Redesigning a minibinder for a HicB-like antitoxin

The target is a bacterial protein with a HicB-like antitoxin domain: MNVCYPAKVSEDPAGGFCVQFIDLDEAFTEGDTFEEALFNAAEVLTLTLEGRLSEDMEVPEPSQGAKGVHYIAPDAKTQGVLLLRAARGDRSLADLARAMETSWPQAKRLEDPRHWPSLKTLDKAARVLGKRLVLSIE

The starting binder has 87 residues: MRLKVTISTDEEEVTREVDESDFKEFIMGNDIIKKYSKLPEDRLSRLIDMMLEKVKTTTTGMAYLSLSRDKDRNGRQTLYIVVEVID

This is the structural model for those sequences.
């Protein structure tokens, strides 16, 4: 699963940059420089995904093949939530909790967009779902 | 139209329900905005107008905006405005 969302960055002729996400129409920001705009884009993306996840709203997969966009990642805990939801698929949280030998509330916390799980816990969750956690810093 | 507006930093947060006609005045006059926003007033005003138009058309009935609190080269953001249509 790709956790990087495409955003359009527009330069204002008077200076500065505006950013609009194409899959998450409520998420936008700006910056005085291109670098500031991209930093703010990651921040607002995280906030928006937290909002959608907390309200059990649909979180679309990032569009692919869009032209003239920059791909932005949310923070690491939000990436984890998106990845675990995808890996769990149709399986219930009760099934995940049993496989991890933990309680249902503890399994649910792994998909709480405001919770920072340990790497050990993320690794275990991936393993019991038949997956392997692969990390990169780009 | 009734709007739920949250203005927050990592230090402070306020949430208030306002009528659409009061939306811009509430944000522009808000103590958190005055204390932390580094944007020129005309630029902030334009962004707030965009927020209002966006919240009317988004899939979620919400709009999210992050802003830098500091005008320096770091561009680090710590100021959020979130608006939701509630009727």
């Amino acid at each position: 699963m790709n956790v990087c969302y495409p955003a359009k960055v527009s330069e204002d002729p008077a200076g500065g940059f505006c950013v609009q996400f194409i899959d998450l129409d409520e998420a936008f920001t700006e910056g005085d420089t291109f670098e500031e705009a991209l930093f703010n884009a990651a921040e607002v993306l995280t906030l928006t995904l937290e909002g959608r996840l907390s309200e059990d709203m649909e979180v679309p997969e990032p569009s692919q093949g869009a032209k003239g966009v920059h791909y932005i990642a949310p923070d690491a805990k939000t990436q984890g939530v998106l990845l675990l939801r995808a890996a769990r698929g149709d399986r219930s949280l009760a099934d995940l909790a049993r496989a991890m030998e933990t309680s249902w509330p503890q399994a649910k916390r792994l998909e709480d967009p405001r919770h920072w799980p340990s790497l050990k816990t993320l690794d275990k969750a991936a393993r019991v779902l038949g997956k392997r956690l692969v990390l990169s810093i780009e | 139209m009734r709007l739920k507006v949250t203005i927050s930093t990592d230090e402070e947060e306020v949430t208030r329900e306002v009528d659409e006609s009061d939306f811009k005045e509430f944000i522009m006059g808000n103590d958190i905005i005055k204390k932390y926003s580094k944007l020129p007033e005309d630029r902030l005003s334009r962004l707030i107008d965009m927020m209002l138009e966006k919240v009317k058309t988004t899939t979620t009935g919400m709009a999210y905006l992050s802003l830098s609190r500091d005008k320096d080269r770091n561009g680090r953001q710590t100021l959020y405005i979130v608006v939701e249509v509630i009727d």

The site combines a target strand carrying Phe28 and Glu30, a helix running from Glu36 to Glu55, and acidic loop residues such as Asp25, Glu26 and Asp32. The binder pairs its third strand with that target strand and lays its third helix alongside. All structures and binding effects here are predictions from modelled interfaces, not measurements. Each candidate is compared with the parent sequence, the best design so far, and mutations are always in the binder.

Would threonine 59 to serine, serine 66 to glutamate, arginine 76 to leucine and tyrosine 80 to isoleucine weaken predicted binding or strengthen it? The old residues respectively touch the target's Asp25, Thr29 and Asn40, Phe39, and Glu43 and Leu47. Weaker, the prediction says. Ser59 and Ile80 give up side-chain hydrogen bonds, Leu76 loses contact, and Glu66 sits near the target's Glu43, where like charges probably repel.

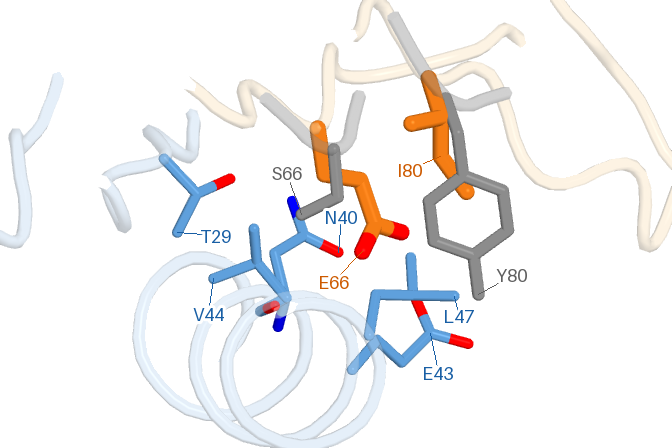
Serine 66 to glutamate and tyrosine 80 to isoleucine near the target's Thr29, Glu43 and Leu47, with old side chains gray, new ones orange and target residues blue. The close-ups each come from a single predicted structure, whose polar contacts are dashed; a bond that most other predictions lack is treated as absent in the text.

Is the binder expected to hold on as well with arginine 43 to histidine and glutamine 77 to histidine? Arg43 forms salt bridges with the target's Glu30 and Asp32, and Gln77 touches its Phe39. No, the predicted hold is weaker. His77 loses contact, and His43, shorter than arginine and mostly uncharged, forms no salt bridge, a likely cost beside this acidic patch.

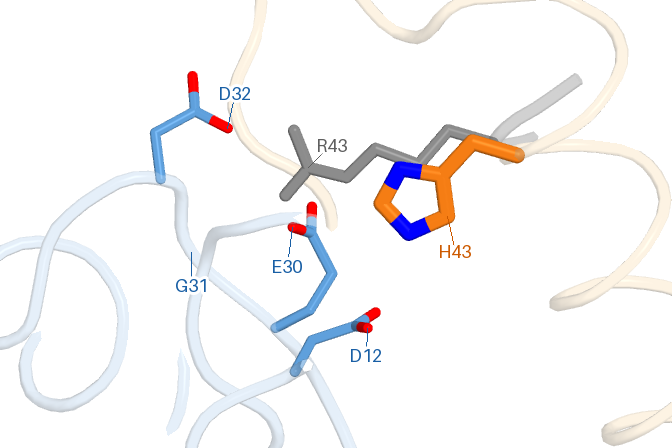
Arginine 43 to histidine near the target's Asp12, Glu30 and Asp32.

Is it true that lysine 54 to isoleucine with alanine 63 to asparagine is predicted to bind more poorly? Lys54 hydrogen bonds to the target's Gln20 and lies against Glu26 and Phe28, while Ala63 grazes Glu26. Yes, predicted binding is far poorer. Both new residues make only slight contact. Isoleucine probably lacks the reach and charged tip that suit lysine here.

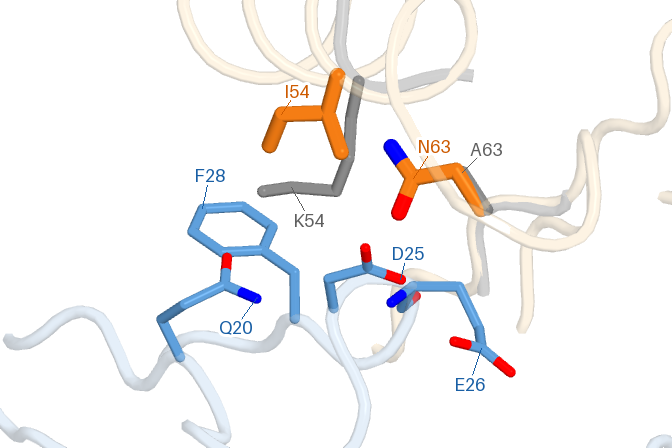
Lysine 54 to isoleucine and alanine 63 to asparagine near the target's Gln20, Glu26 and Phe28.

If arginine 76 to tyrosine and tyrosine 80 to isoleucine were the only differences, would computed binding stay the same? Arg76 touches the target's Phe39, and Tyr80 its Glu43 and Leu47. No, it is predicted to decrease. Tyr76 gains a hydrogen bond to the target's Glu36, but Ile80 loses the one to Glu43, and the binder's Ser66 loses bonds too. Ile80 has now featured in two weaker candidates, though never alone.

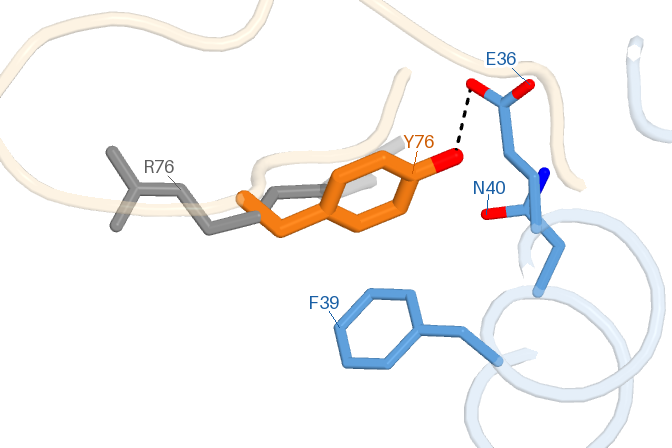
Arginine 76 to tyrosine near the target's Glu36, Phe39 and Asn40.

Are leucine 39 to tyrosine and leucine 67 to arginine expected to increase affinity? Both leucines touch the target's Glu30, Leu67 only lightly. No, a large decrease is expected. Tyr39 hydrogen bonds to Glu30 and Arg67 bridges to Glu30 and Asp32, but the binder's Tyr64 loses its backbone pairing with the target's Phe28. The new bonds may come at the expense of strand fit.

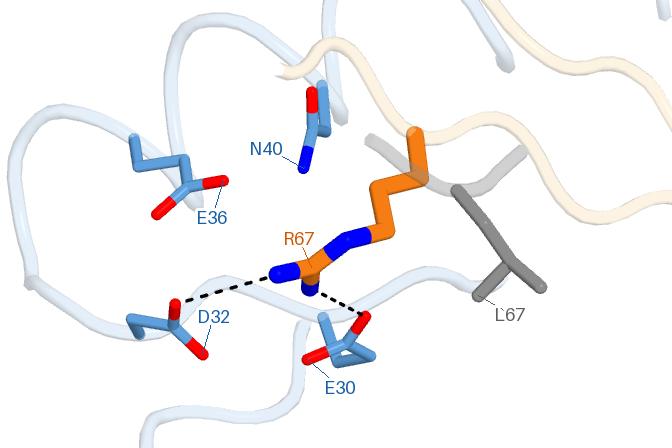
Leucine 67 to arginine near the target's Glu30 and Asp32.

Would lysine 54 to tyrosine with serine 66 to glutamine be predicted to bind more weakly or more strongly? Lys54 bonds to the target's Gln20, and Ser66 to its Thr29 and Asn40. Much more weakly, by prediction. Tyr54 keeps the Gln20 bond and Gln66 reaches the target's Val44 backbone, but the binder's Met50, Ser68 and Tyr80 all lose interactions. The larger side chains may push their neighbours out of place.

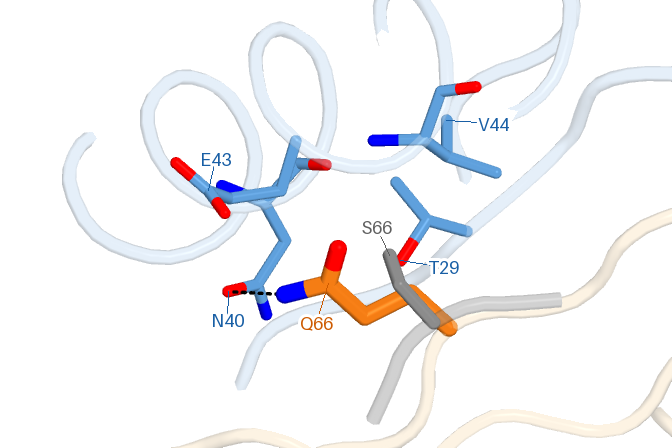
Serine 66 to glutamine near the target's Thr29, Asn40, Glu43 and Val44.

Is the binder expected to hold on as well with glutamine 77 to asparagine and tyrosine 80 to arginine? Gln77 touches the target's Phe39, and Tyr80 its Glu43 and Leu47. Yes, about as well in the model, and the parent sequence stays. Asn77 loses contact, while Arg80 still lies against Leu47 without bonding to Glu43. That hydrogen bond seems dispensable, at least with a long side chain here.

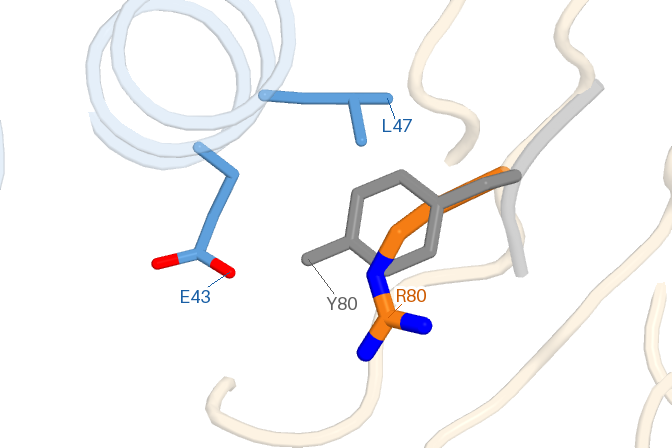
Tyrosine 80 to arginine near the target's Glu43 and Leu47.

Is it true that lysine 54 to tyrosine with tyrosine 64 to histidine is predicted to bind more poorly? Lys54 meets the target's Gln20, Glu26 and Phe28, and Tyr64 rests on its Glu26, Leu47 and Thr48. Yes, poorer binding is predicted. His64 keeps the strand pairing and bonds to Thr48 but leaves Leu47, while Tyr54 leaves Glu26. Lost hydrophobic cover or the missing lysine charge could be responsible.

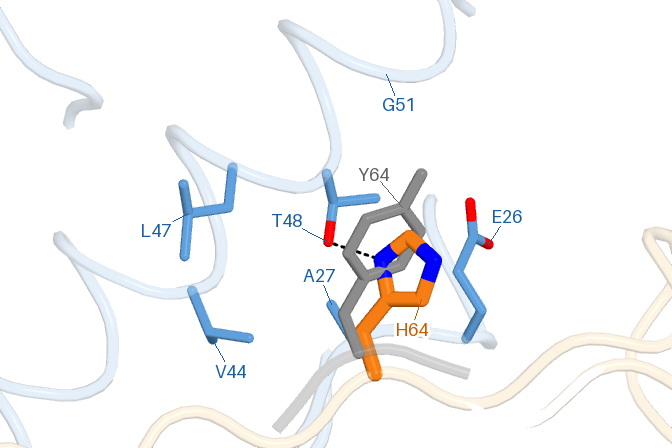
Tyrosine 64 to histidine near the target's Glu26, Leu47 and Thr48.

With only threonine 58 to histidine and glycine 75 to glutamine, would modelled binding stay the same? Thr58 touches the target's Asp25 and Glu26, and Gly75 has no lasting contact. No, it is predicted to fall. Gln75 adds no contact. His58 bonds to Asp25, but the binder's Thr59 loses its own bonds there, possibly a poor exchange.

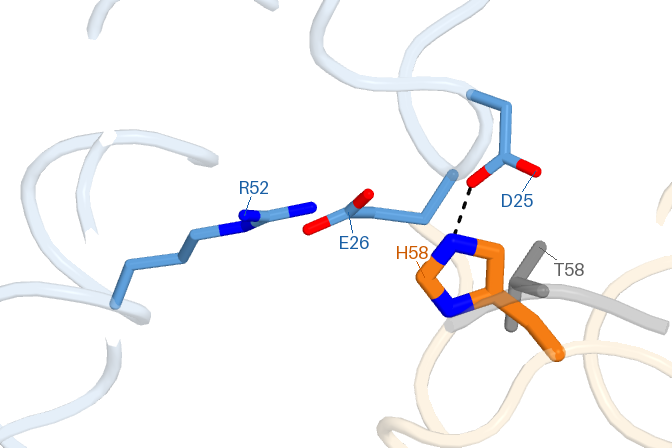
Threonine 58 to histidine near the target's Asp25 and Glu26.

Are threonine 78 to valine and glutamate 84 to arginine expected to increase affinity? Both sit on the binder's fourth strand without steady target contact. Yes, a large increase is expected, and this becomes the parent sequence. Val78 settles against the target's Phe39 and Glu43, and Arg84 forms a salt bridge with its Glu55. Added nonpolar contact and a charge reversal facing an acidic surface could both contribute.

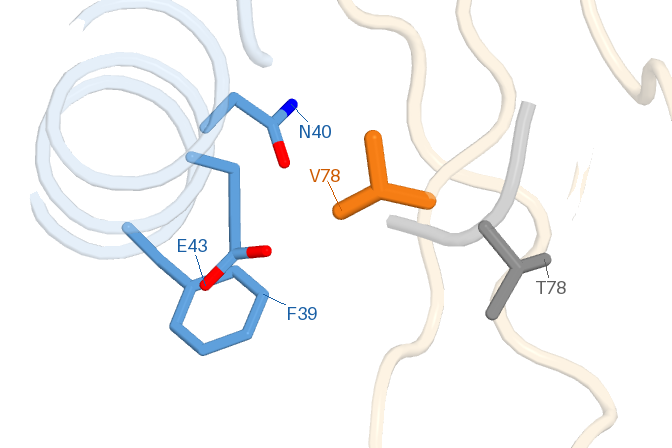
Threonine 78 to valine near the target's Phe39, Asn40 and Glu43.

Would arginine 43 to tyrosine, threonine 58 to lysine, methionine 62 to phenylalanine and tyrosine 80 to glutamate weaken predicted binding or strengthen it? The old residues respectively meet the target's Glu30 and Asp32, Asp25 and Glu26, Met57 (lightly), and Glu43 and Leu47. Much weaker, the prediction says. No reliable bound arrangement emerges, so contacts cannot explain it. Removing Arg43's charge and placing an acid near the target's Glu43 are plausible causes.

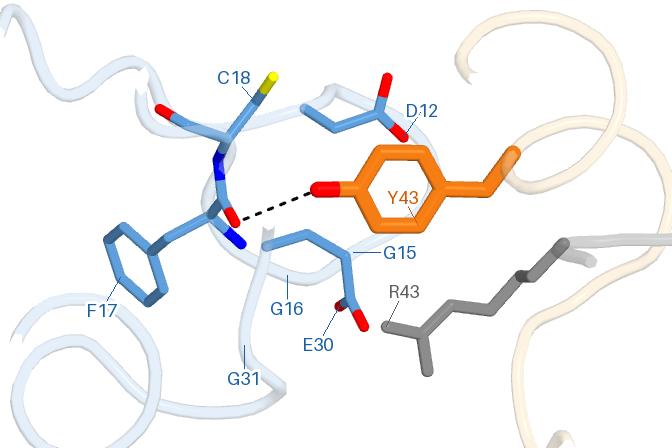
Arginine 43 to tyrosine near the target's Asp12, Gly15 and Glu30.

Is the binder expected to hold on as well with methionine 28 to lysine and threonine 58 to serine? Met28 has no lasting target contact, and Thr58 touches the target's Asp25 and Glu26. Yes, the predicted hold is similar, and neither mutation is kept. Lys28 makes no contact either, and Ser58 keeps both partners, so threonine's methyl group appears unnecessary.

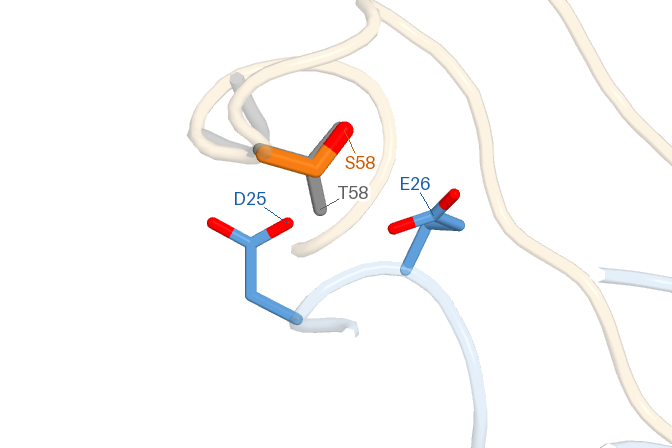
Threonine 58 to serine near the target's Asp25 and Glu26.

Is it true that a candidate with leucine 39 to lysine, leucine 47 to alanine, lysine 54 to glutamate and methionine 62 to arginine is predicted to bind more poorly? The leucines touch the target's Glu30, Lys54 its Gln20, Asp25 and Phe28, and Met62 brushes its Glu26 and Met57. Yes, far more poorly in the model. Lys39 bridges to the target's Glu30, Asp32 and Glu36, and Arg62 to Glu55, but Ala47 and Glu54 hardly reach the target. New salt bridges apparently cannot make up for loosening the binder's helix.

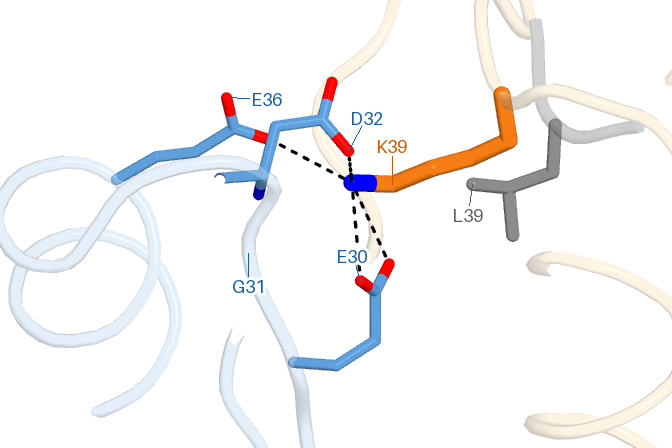
Leucine 39 to lysine near the target's Glu30, Asp32 and Glu36.

With only threonine 59 to lysine and threonine 60 to glutamate, would computed binding stay the same? Thr59's backbone bonds to the target's Asp25, and Thr60 touches its Glu26 and Met57. Yes, roughly, by prediction, so the parent sequence stands. Lys59 loses contact, while Glu60 bridges to the target's Arg52 but approaches Asp25 and Glu26. Attraction and repulsion may cancel.

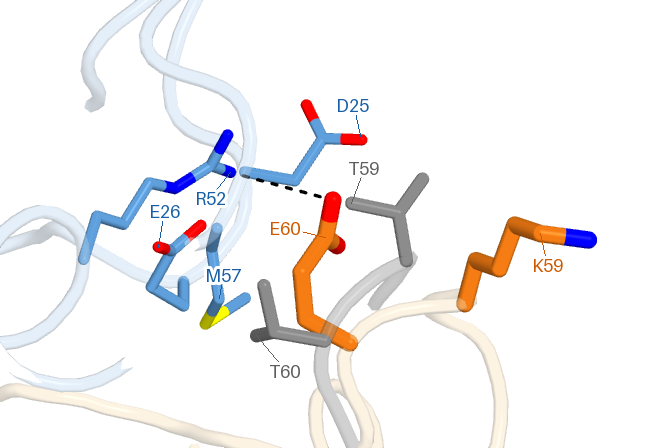
Threonine 59 to lysine and threonine 60 to glutamate near the target's Asp25, Glu26 and Arg52.

Are tyrosine 36 to asparagine, leucine 39 to proline, threonine 58 to serine and threonine 60 to valine expected to increase affinity? Tyr36 has no steady contact, Leu39 grazes the target's Glu30, Thr58 touches its Asp25 and Glu26, and Thr60 its Glu26 and Met57. Yes, an increase is expected, and all four enter the parent sequence. Pro39 rests against Glu30, and the binder's neighbouring Lys38 gains salt bridges to the target's Asp32 and Glu36. The other three keep their contacts unchanged. Proline may position the loop favourably, though no mutation is isolated.

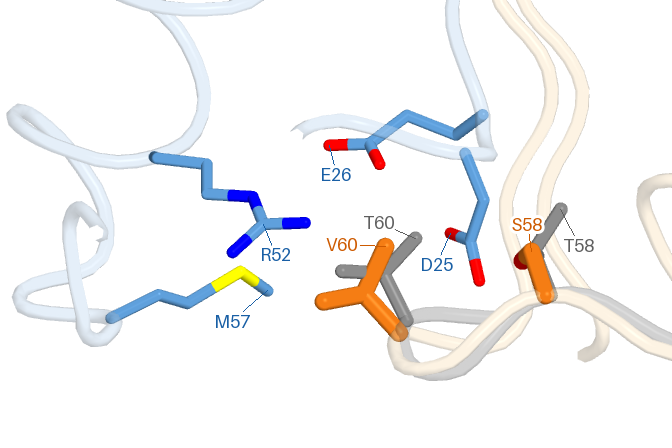
Threonine 58 to serine and threonine 60 to valine near the target's Asp25, Glu26 and Met57.

Would arginine 43 to lysine, arginine 46 to lysine, serine 66 to proline and tyrosine 80 to tryptophan weaken predicted binding or strengthen it? The arginines bridge to the target's Glu30, Asp32 and Asp12, Ser66 bonds to its Thr29 and Asn40, and Tyr80 to its Glu43. Much weaker, the model suggests. The lysines keep those bridges, but Pro66 and Trp80 lose the hydrogen bonds, the binder shifts, and its Lys38 disengages. Proline, which has no backbone NH, probably disrupts the strand.

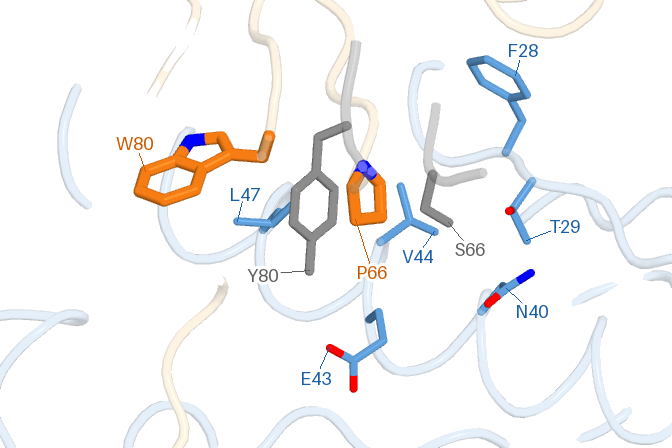
Serine 66 to proline and tyrosine 80 to tryptophan near the target's Thr29, Glu43 and Leu47.

Is the binder expected to hold on as well with lysine 4 to arginine and serine 66 to alanine? Lys4 has no lasting contact, and Ser66 meets the target's Thr29, Asn40 and Val44. Yes, predicted binding is comparable, and the parent sequence stays. Arg4 remains uninvolved. Ala66 loses the hydroxyl's bonds but makes backbone bonds with the target's Phe28 and Thr29, so small size and a free backbone seem to matter more.

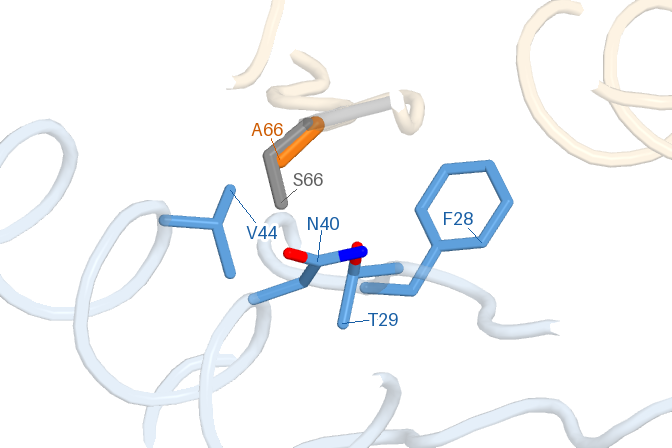
Serine 66 to alanine near the target's Phe28, Thr29, Asn40 and Val44.

The best design carries Asn36, Pro39, Ser58, Val60, Val78 and Arg84, and is predicted to bind far better than the starting binder: MRLKVTISTDEEEVTREVDESDFKEFIMGNDIIKKNSKPPEDRLSRLIDMMLEKVKTSTVGMAYLSLSRDKDRNGRQVLYIVVRVID

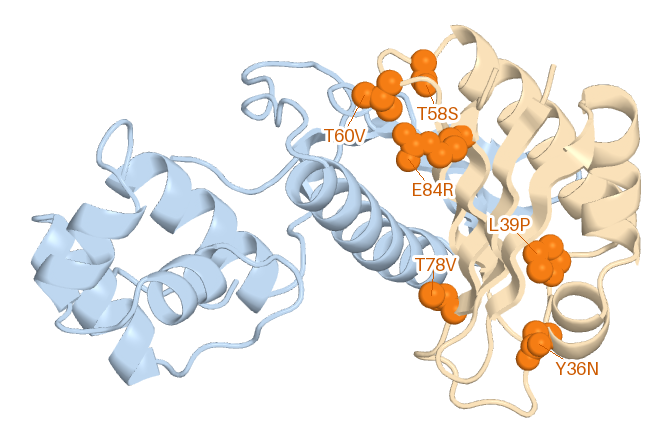
The final complex, with the target pale blue, the binder pale orange and side chains that differ from the start as orange spheres.

The predictions favour an intact binder strand from Tyr64 to Ser68, with tyrosine at 64 and a small residue at 66. They favour Leu47, Met50, Met51 and Leu65 covering the target's Phe28, with Lys54 reaching its Gln20. Positive side chains at binder positions 38, 43, 46 and 84 suit the target's acids. Valine at 78 and tyrosine or arginine at 80 fit against the target's helix, and the best design has proline at 39 and small residues at 58 and 60.

Candidates fare worse in the models when they replace Lys54, remove the charge at binder position 43, put a larger residue or proline at 66, or bring an acid near the target's Glu43. These clues all come from combined mutations, but they suggest that extra hydrogen bonds and salt bridges help only when the strand pairing and helix contacts survive.